Fitting an antibody to the surface of cytochrome c556

This site on cytochrome c556 from Betaproteobacteria posed a problem of both shape and charge. Its helices mixed small alanines and glycines with phenylalanines and long, positive lysines, while an adjoining loop placed a negative glutamate beside one of those lysines. The binder was an antibody Fv. All structures, and all gains or losses in binding, were computed rather than measured.

Target: MKLKHLILAAIAPTLVAGTGLAYAQFKKPEDAIKYRQSAFTVMANSFGKIAAVVKGEAPFNKDEVAKNAAVVAMISTLPWQAFGPGTEGGNALPGVWSDNAKFKAAGEKMQLAVASLNTAAQSGDQEAIKKAFGAAGATCKGCHDDFKKK

Starting Fv: VH: QVQLQQSGPRLVRPSQTLSLTCAISGDSVDSFFSDWSWIRQSPSRGLEWLGRTMPYRPGGDDYAVSVKSRITVNPDTSRNQFTLQLNSVTPEDTALYYCARVEFGFLEDEKEKYYWGQGTLVTVSS VL: QSALTQPASVSGSPGQSITISCTGTSSDVGRYYSFSWYQQHPDKAPKVLLYEVSKRPSGVSSRFSGSKSGNTASLTISGLQAEDQADYHCSSFAGSGGYVFGGGTKLTVL

Predicted structure:
Amino acid sequence: MKLKHLILAAIAPTLVAGTGLAYAQFKKPEDAIKYRQSAFTVMANSFGKIAAVVKGEAPFNKDEVAKNAAVVAMISTLPWQAFGPGTEGGNALPGVWSDNAKFKAAGEKMQLAVASLNTAAQSGDQEAIKKAFGAAGATCKGCHDDFKKK
Amino acid sequence: QVQLQQSGPRLVRPSQTLSLTCAISGDSVDSFFSDWSWIRQSPSRGLEWLGRTMPYRPGGDDYAVSVKSRITVNPDTSRNQFTLQLNSVTPEDTALYYCARVEFGFLEDEKEKYYWGQGTLVTVSS
Amino acid sequence: QSALTQPASVSGSPGQSITISCTGTSSDVGRYYSFSWYQQHPDKAPKVLLYEVSKRPSGVSSRFSGSKSGNTASLTISGLQAEDQADYHCSSFAGSGGYVFGGGTKLTVL
């Protein structure tokens, strides 16, 4: 009786299998880089249209400013998923991964600032929009100074 | 504090290309917040805005009508500078050339919004 | 040719207020809120005094103020001082041709 269920010798899955799920969003690192660069390009385009209004180079149009501010706010939530492990490259400095807590804090600060810009844009108050635009711009510069290649 | 340092030739022959460089310290040429411009000054025409590059706004570069067919303003992120290239110069392009930065402000640190280089006198003659 | 018209010269005595006008000759100039004013002393680069019509960079005296009505921007210098003697230039965005400068105004302090 009972010699063995040793034949059910469990083949322990290797720990390597668990890491495969971390890459599921993007097939290759190049796809992640393209994704985040494209998101920043769309955001920069809409931000630049608001810049023209703030600079006095375009007339104030509440609906157009609100539309562009909404695009910036929405797109601002997207790039961070494309900075996972193994996605080093593009214009990103190594500090994005080696000092990731600081990078995430800079990204969150930027997201809050562009959300405030979106709120100001919905109000139609031009001075509030200019102030919130300057605050958002400062967070963009702060992140780029620390984490973007020159 | 932002500093702009100009370099380039003082004498250019007619029909050649005038190339000037503006080196930037204290800011990045690809900053979201800065326009990088060239302006010139002559006794006969006073101050003339020539053009700008706006790296934060893709496709947003613009140029004065009077020079649009001959001018390019280019950022160079690797050297942190921007350049003026003005083709097919004539003696009427003789002027004092300035580079300039225009920046829209920040809440945390209000900096000078307008900064001009030292000027480069360029003479166009044979 | 300049699309902005300034008086060629103005004068005032110390302590007075003076105003320099800058008028666009194209209706497009009046649509924008991008007037800037520059002070230029002899043999020096222009220095910005005002941007976006009335905003003053740090380090510029509150004696300099600006306003706009339609196509016309105004620079007002109150409490005139000898060091205010200089050339004054206005500029504005003018649409598809980018920025334009006025012809400049020579201020003499008597």

H: and L: mark heavy- and light-chain residues, and unprefixed residues belong to the target. Numbering is sequential along each chain. Each mutant was compared with the baseline, the best design so far.

1. The first mutant combined H:F33->D, H:R52->Y, L:Y33->T and L:F93->H. H:F33 had rested against G137, C140 and K141, H:R52 and L:F93 had engaged E57, and L:Y33 had shared a backbone hydrogen bond with G56. The result was a looser predicted binder than the baseline. H:D33 only grazed K55 and H:Y52 lost the E57 salt bridge, so both packing and charge pairing probably suffered.

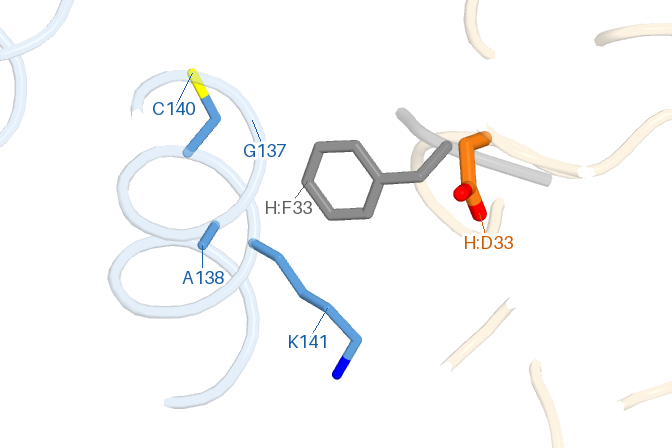
H:F33->D is shown beside G137, C140 and K141, with the old side chain gray, the new one orange and target residues blue. Each close-up shows one of several predicted models, with close polar atoms joined by dashes; the text goes by what most predictions agree on, which may be fewer bonds.

2. H:F32->Y altered a ring lying against A44, C140 and H144, and H:D35->E lengthened an acid paired with K55. With both present, the modelled hold on the target loosened. The salt bridge survived, but H:Y32 traded A44 for K141, and the hydrogen bonds from H:Y56 and L:Y33 disappeared. The larger side chains may have nudged their neighbors out of place.

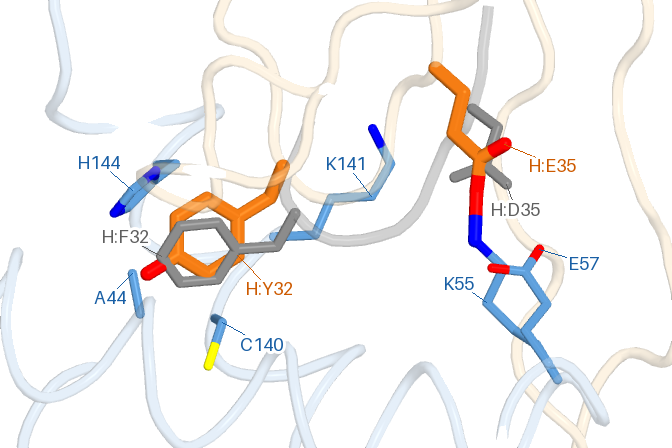
H:F32->Y and H:D35->E are shown with A44, K55, E57 and H144.

3. Next came H:F32->Y, H:Y56->K, H:E108->Q and L:F93->K. H:F32 had touched the helices, H:Y56 had hydrogen-bonded to K55, L:F93 had leaned on E57, and H:E108 had no steady partner. Taking on this set brought a large predicted loss of binding. No reliable bound structure emerged, possibly because the added positive charge suited a lysine-rich site poorly.

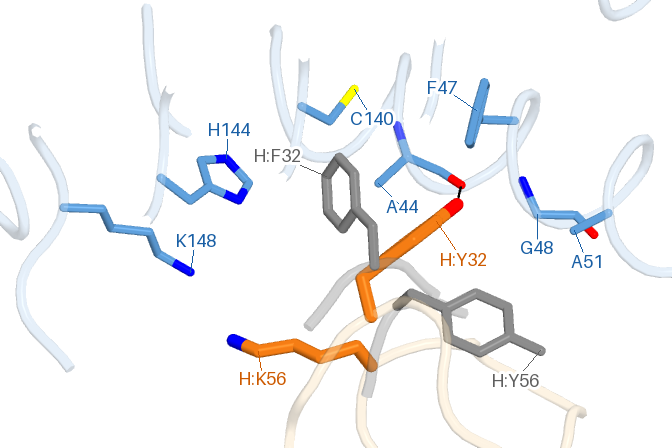
H:F32->Y and H:Y56->K are shown with A44, F47, C140 and H144.

4. This mutant carried H:M54->D, H:Y56->V, H:G105->T and H:L107->W. H:M54 had brushed K55, H:Y56 had bonded to it, H:L107 had met A135, and H:G105 had no lasting contact. Set against the baseline, it was a weaker predicted binder. H:D54 gained a salt bridge to K55 and H:W107 covered G134 and G137, but lost hydrogen bonds to K55 and G56 may have outweighed those gains.

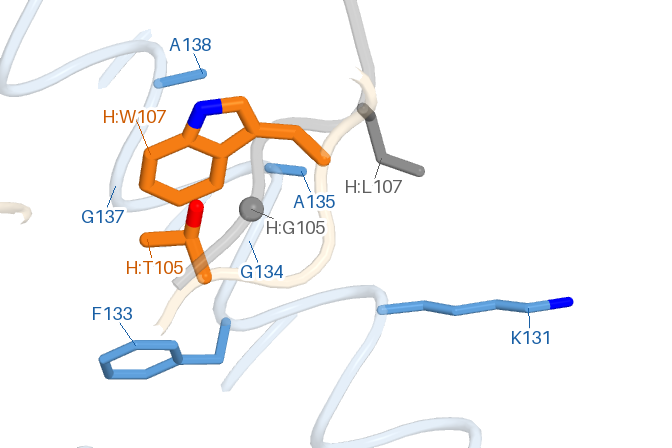
H:L107->W and H:G105->T are shown near G134, A135 and G137.

5. The substitutions were L:R31->V, L:Y32->T, L:K55->W and L:F93->K. Both old rings had pressed on E57, while L:R31 had skimmed P59 and L:K55 had sat near K130. The combination was computed to be highly unfavorable for binding. The Fv could not be placed with confidence, suggesting that relieving repulsion near K130 did not compensate for stripping aromatic cover from E57.

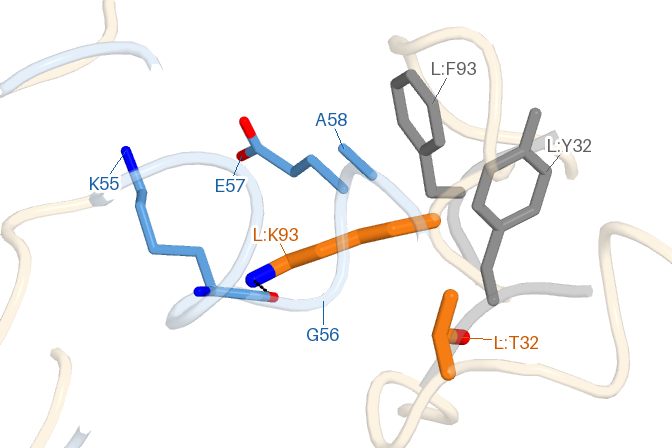
L:F93->K and L:Y32->T are shown with K55, G56, E57 and A58.

6. H:D35->E, L:K55->I, L:P57->A and L:F93->R were evaluated together. H:D35 had paired with K55, L:K55 had neighbored K130, L:F93 had touched E57, and L:P57 had no steady contact. The resulting Fv was a far looser predicted binder, with no dependable bound structure. A positive residue near E57 might look attractive, but it could have cost useful ring packing.

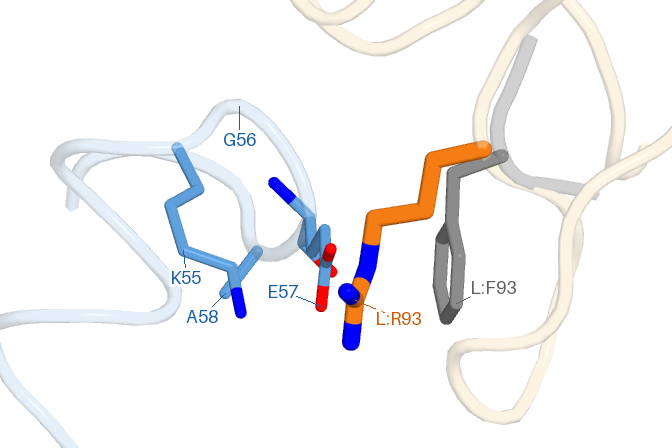
L:F93->R is overlaid on the baseline pose beside K55, G56 and E57.

7. Still working from the starting Fv, this mutant introduced H:V102->R, L:Y33->R, L:S34->Y and L:F93->Y. H:V102 had lacked a steady partner, L:Y33 and L:S34 had met G56, and L:F93 had met E57. With these present, the predicted hold tightened, and the mutant became the baseline. H:R102 formed a salt bridge with E57, against which L:Y93 kept a ring. L:R33 hydrogen-bonded to the backbone of V53 and V54, and both it and L:Y34 made backbone bonds to G56. Elsewhere, H:P58 reached T41 and N45. This richer network probably helped, although no substitution could be credited alone.

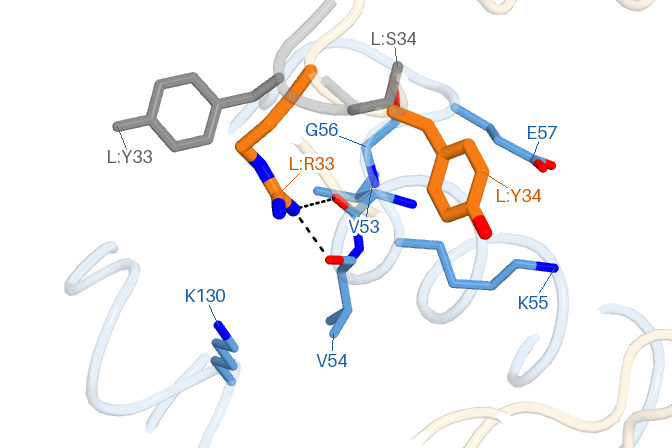
L:Y33->R and L:S34->Y are shown with V53, V54, K55 and G56.

8. H:F104->I replaced a ring that had lain against K55 and F133. Adopting it produced a large computed loss of binding. Isoleucine kept the K55 contact but missed F133, and H:P58 let go of T41 and N45. Hydrophobicity alone apparently could not replace the reach and flat face of phenylalanine.

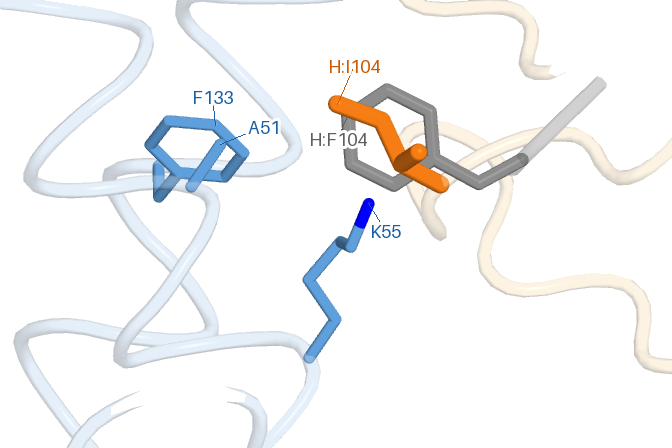
H:F104->I is shown with A51, K55 and F133.

9. H:D35->Y removed an acid that sat close to the similarly charged E57. Compared with the baseline, this variant was predicted to bind much more weakly. No trustworthy structure was available to explain why. The ring may have been too bulky, or the acid may have balanced nearby positive charges such as K55.

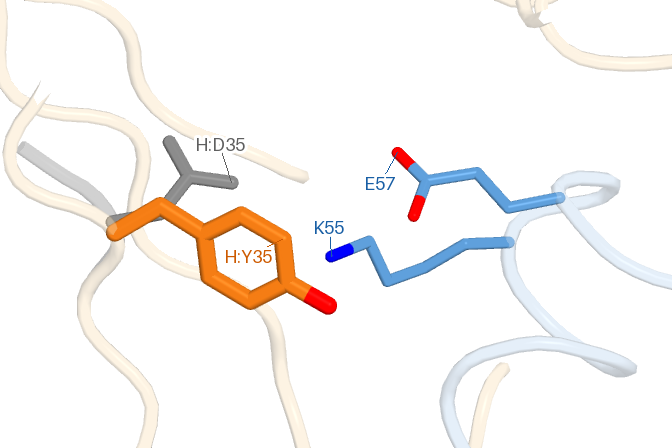
H:D35->Y is overlaid on the baseline pose beside K55 and E57.

10. This mutant joined H:D30->E, H:F33->Q, H:R52->Q and L:R31->T. H:D30 and H:R52 had formed salt bridges with K148 and E57, respectively, H:F33 now rested on F47, and L:R31 had grazed P59. The set was strongly unfavorable for predicted binding and left the Fv's placement uncertain. As in the first mutant, a polar replacement for H:F33 accompanied the loss of H:R52, and either could have contributed.

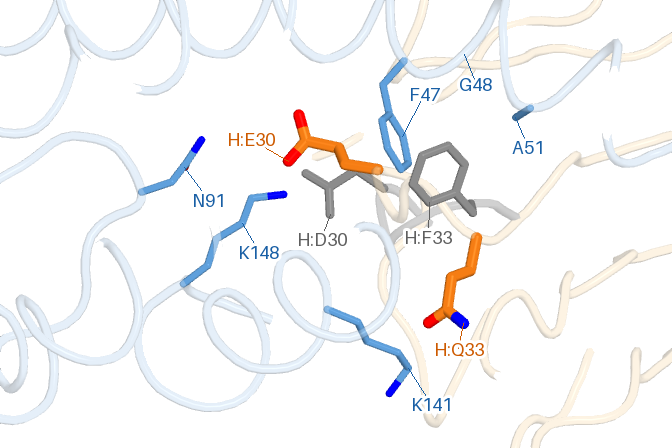
H:F33->Q and H:D30->E are overlaid on the baseline pose near F47, K141 and K148.

11. L:Y32->R and L:Y99->V replaced one tyrosine touching E57 and A58 and another hydrogen-bonded to E57. The pair gave a far looser modelled binder than the baseline. No convincing complex formed, hinting that a complementary charge could not stand in for the tyrosines around this glutamate.

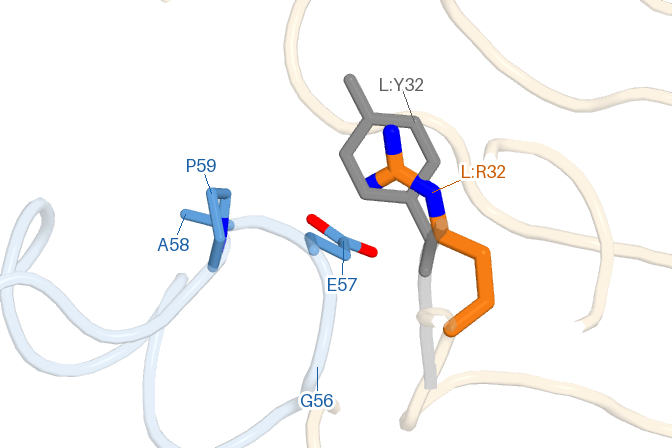
L:Y32->R is overlaid on the baseline pose beside E57, A58 and P59.

12. H:R57->E and H:L107->Q changed an arginine lying along G48 and K49 and a leucine lightly touching G134 and A138. With both in place, the expected hold loosened. H:E57 merely brushed G48, H:Q107 found no steady partner, and H:D30 and H:P58 lost their contacts. The acid made no salt bridge with K49, so arginine's long stem may have mattered more than charge matching.

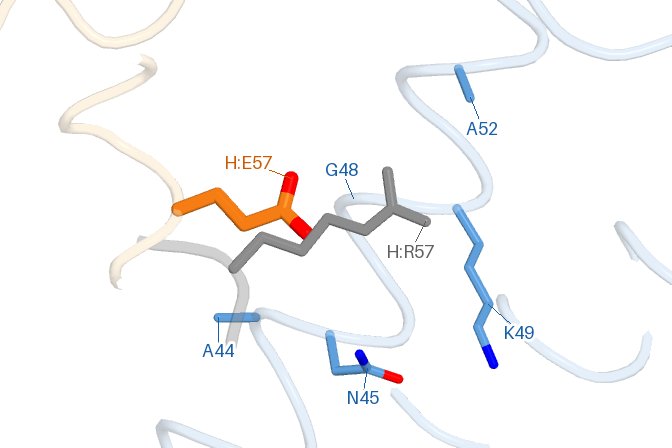
H:R57->E is shown with N45, G48 and K49.

13. L:R33->F exchanged the residue that had hydrogen-bonded to the backbone of V53, V54 and G56. Taking it on led to a predicted loss of binding. Phenylalanine made only glancing contact with G56. Its side chain cannot donate hydrogen bonds, which supported a role for arginine in gripping the target's backbone.

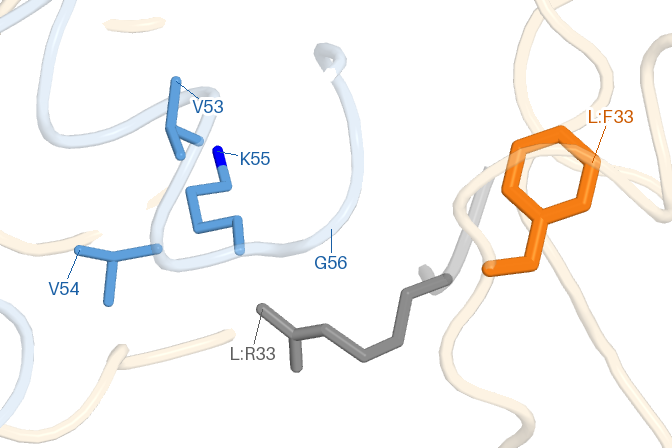
L:R33->F is shown with V53, V54, K55 and G56.

14. Here H:F33->L accompanied H:Y56->M, H:R102->K and L:Y93->R. H:F33 had contacted F47, H:Y56 had skimmed A44 and K55, and the other two had engaged E57. Set against the baseline, the variant was a much weaker predicted binder. Like every mutant with lysine or arginine at L:93, it lacked a reliable bound structure. That pattern cast suspicion on the position, though it was never changed alone.

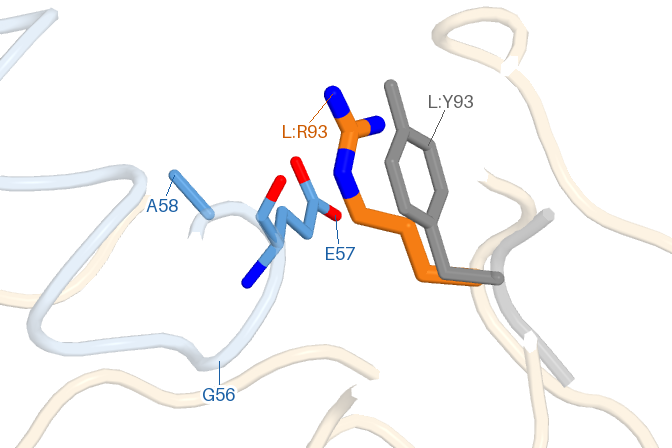
L:Y93->R is overlaid on the baseline pose beside G56, E57 and A58.

15. H:F33->L was then made alone, replacing the ring against F47. It was favorable for predicted binding and entered the baseline. Leucine settled against F133, while H:F32 gained G137 and H:F104 gained V54, although H:F106 lost F133 and G134. A smaller hydrophobic residue probably let its neighbors fit better. The preceding loss therefore likely depended on the accompanying substitutions.

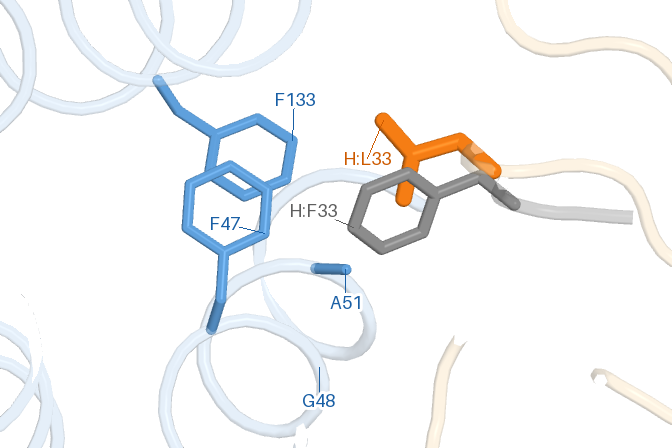
H:F33->L is shown with F47, A51 and F133.

16. H:E108->P and L:G97->S changed a glutamate that had grazed K131 and a glycine without steady contact. The resulting Fv was a tighter predicted binder and became the baseline. H:P108 rested against K131, and H:L33 gained a backbone hydrogen bond to K55. Proline may have stiffened the heavy chain's third loop in a useful shape. L:S97 still had no steady partner, so the contacts did not explain any contribution from it.

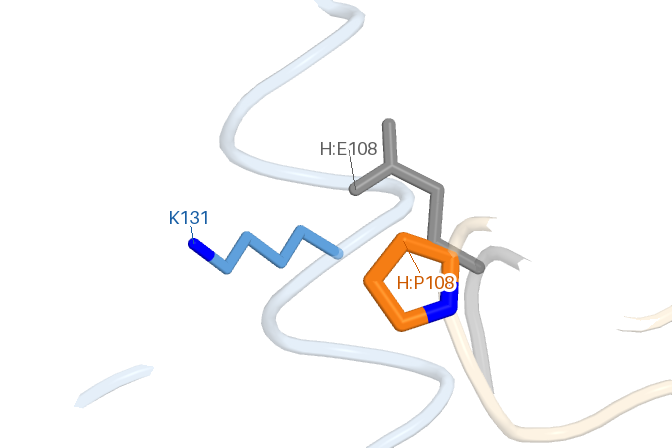
H:E108->P is shown beside K131.

That last mutant was the best design overall, with a confidently modelled interface and far better predicted binding than the start. It carried H:F33->L, H:V102->R, H:E108->P, L:Y33->R, L:S34->Y, L:F93->Y and L:G97->S.

Final Fv: VH: QVQLQQSGPRLVRPSQTLSLTCAISGDSVDSFLSDWSWIRQSPSRGLEWLGRTMPYRPGGDDYAVSVKSRITVNPDTSRNQFTLQLNSVTPEDTALYYCARREFGFLPDEKEKYYWGQGTLVTVSS VL: QSALTQPASVSGSPGQSITISCTGTSSDVGRYRYFSWYQQHPDKAPKVLLYEVSKRPSGVSSRFSGSKSGNTASLTISGLQAEDQADYHCSSYAGSSGYVFGGGTKLTVL

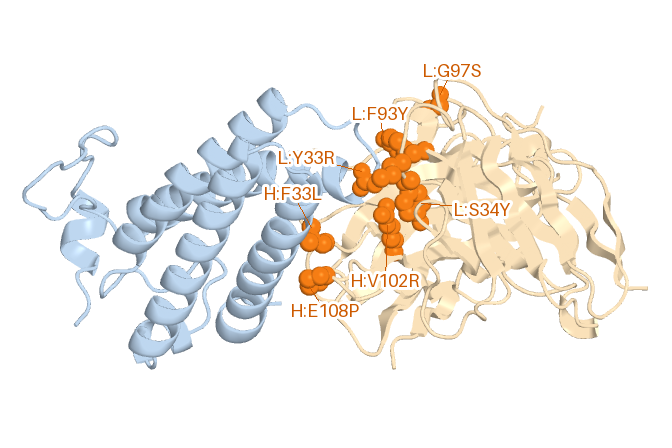
The whole final complex is shown with the target pale blue, the binder pale orange and side chains that differ from the start as orange spheres.

The predictions favored a binder that surrounded the target's V53-to-P59 stretch. This meant arginine at L:33 for hydrogen bonds to the backbone, tyrosine at L:34 against G56, and tyrosines at L:32, L:93 and L:99 around E57. Arginines at H:52 and H:102 paired with E57, while aspartates at H:35 and H:30 met K55 and K148. Along the helices, the predictions favored nonpolar shapes: phenylalanines at H:32 and H:104, leucine at H:33 and proline at H:108.

The clearest things to avoid, each tested alone, were isoleucine at H:104, tyrosine at H:35 and phenylalanine at L:33. Combined substitutions also argued, less directly, against polar residues at H:33, positive residues at L:93 and removing the rings around E57.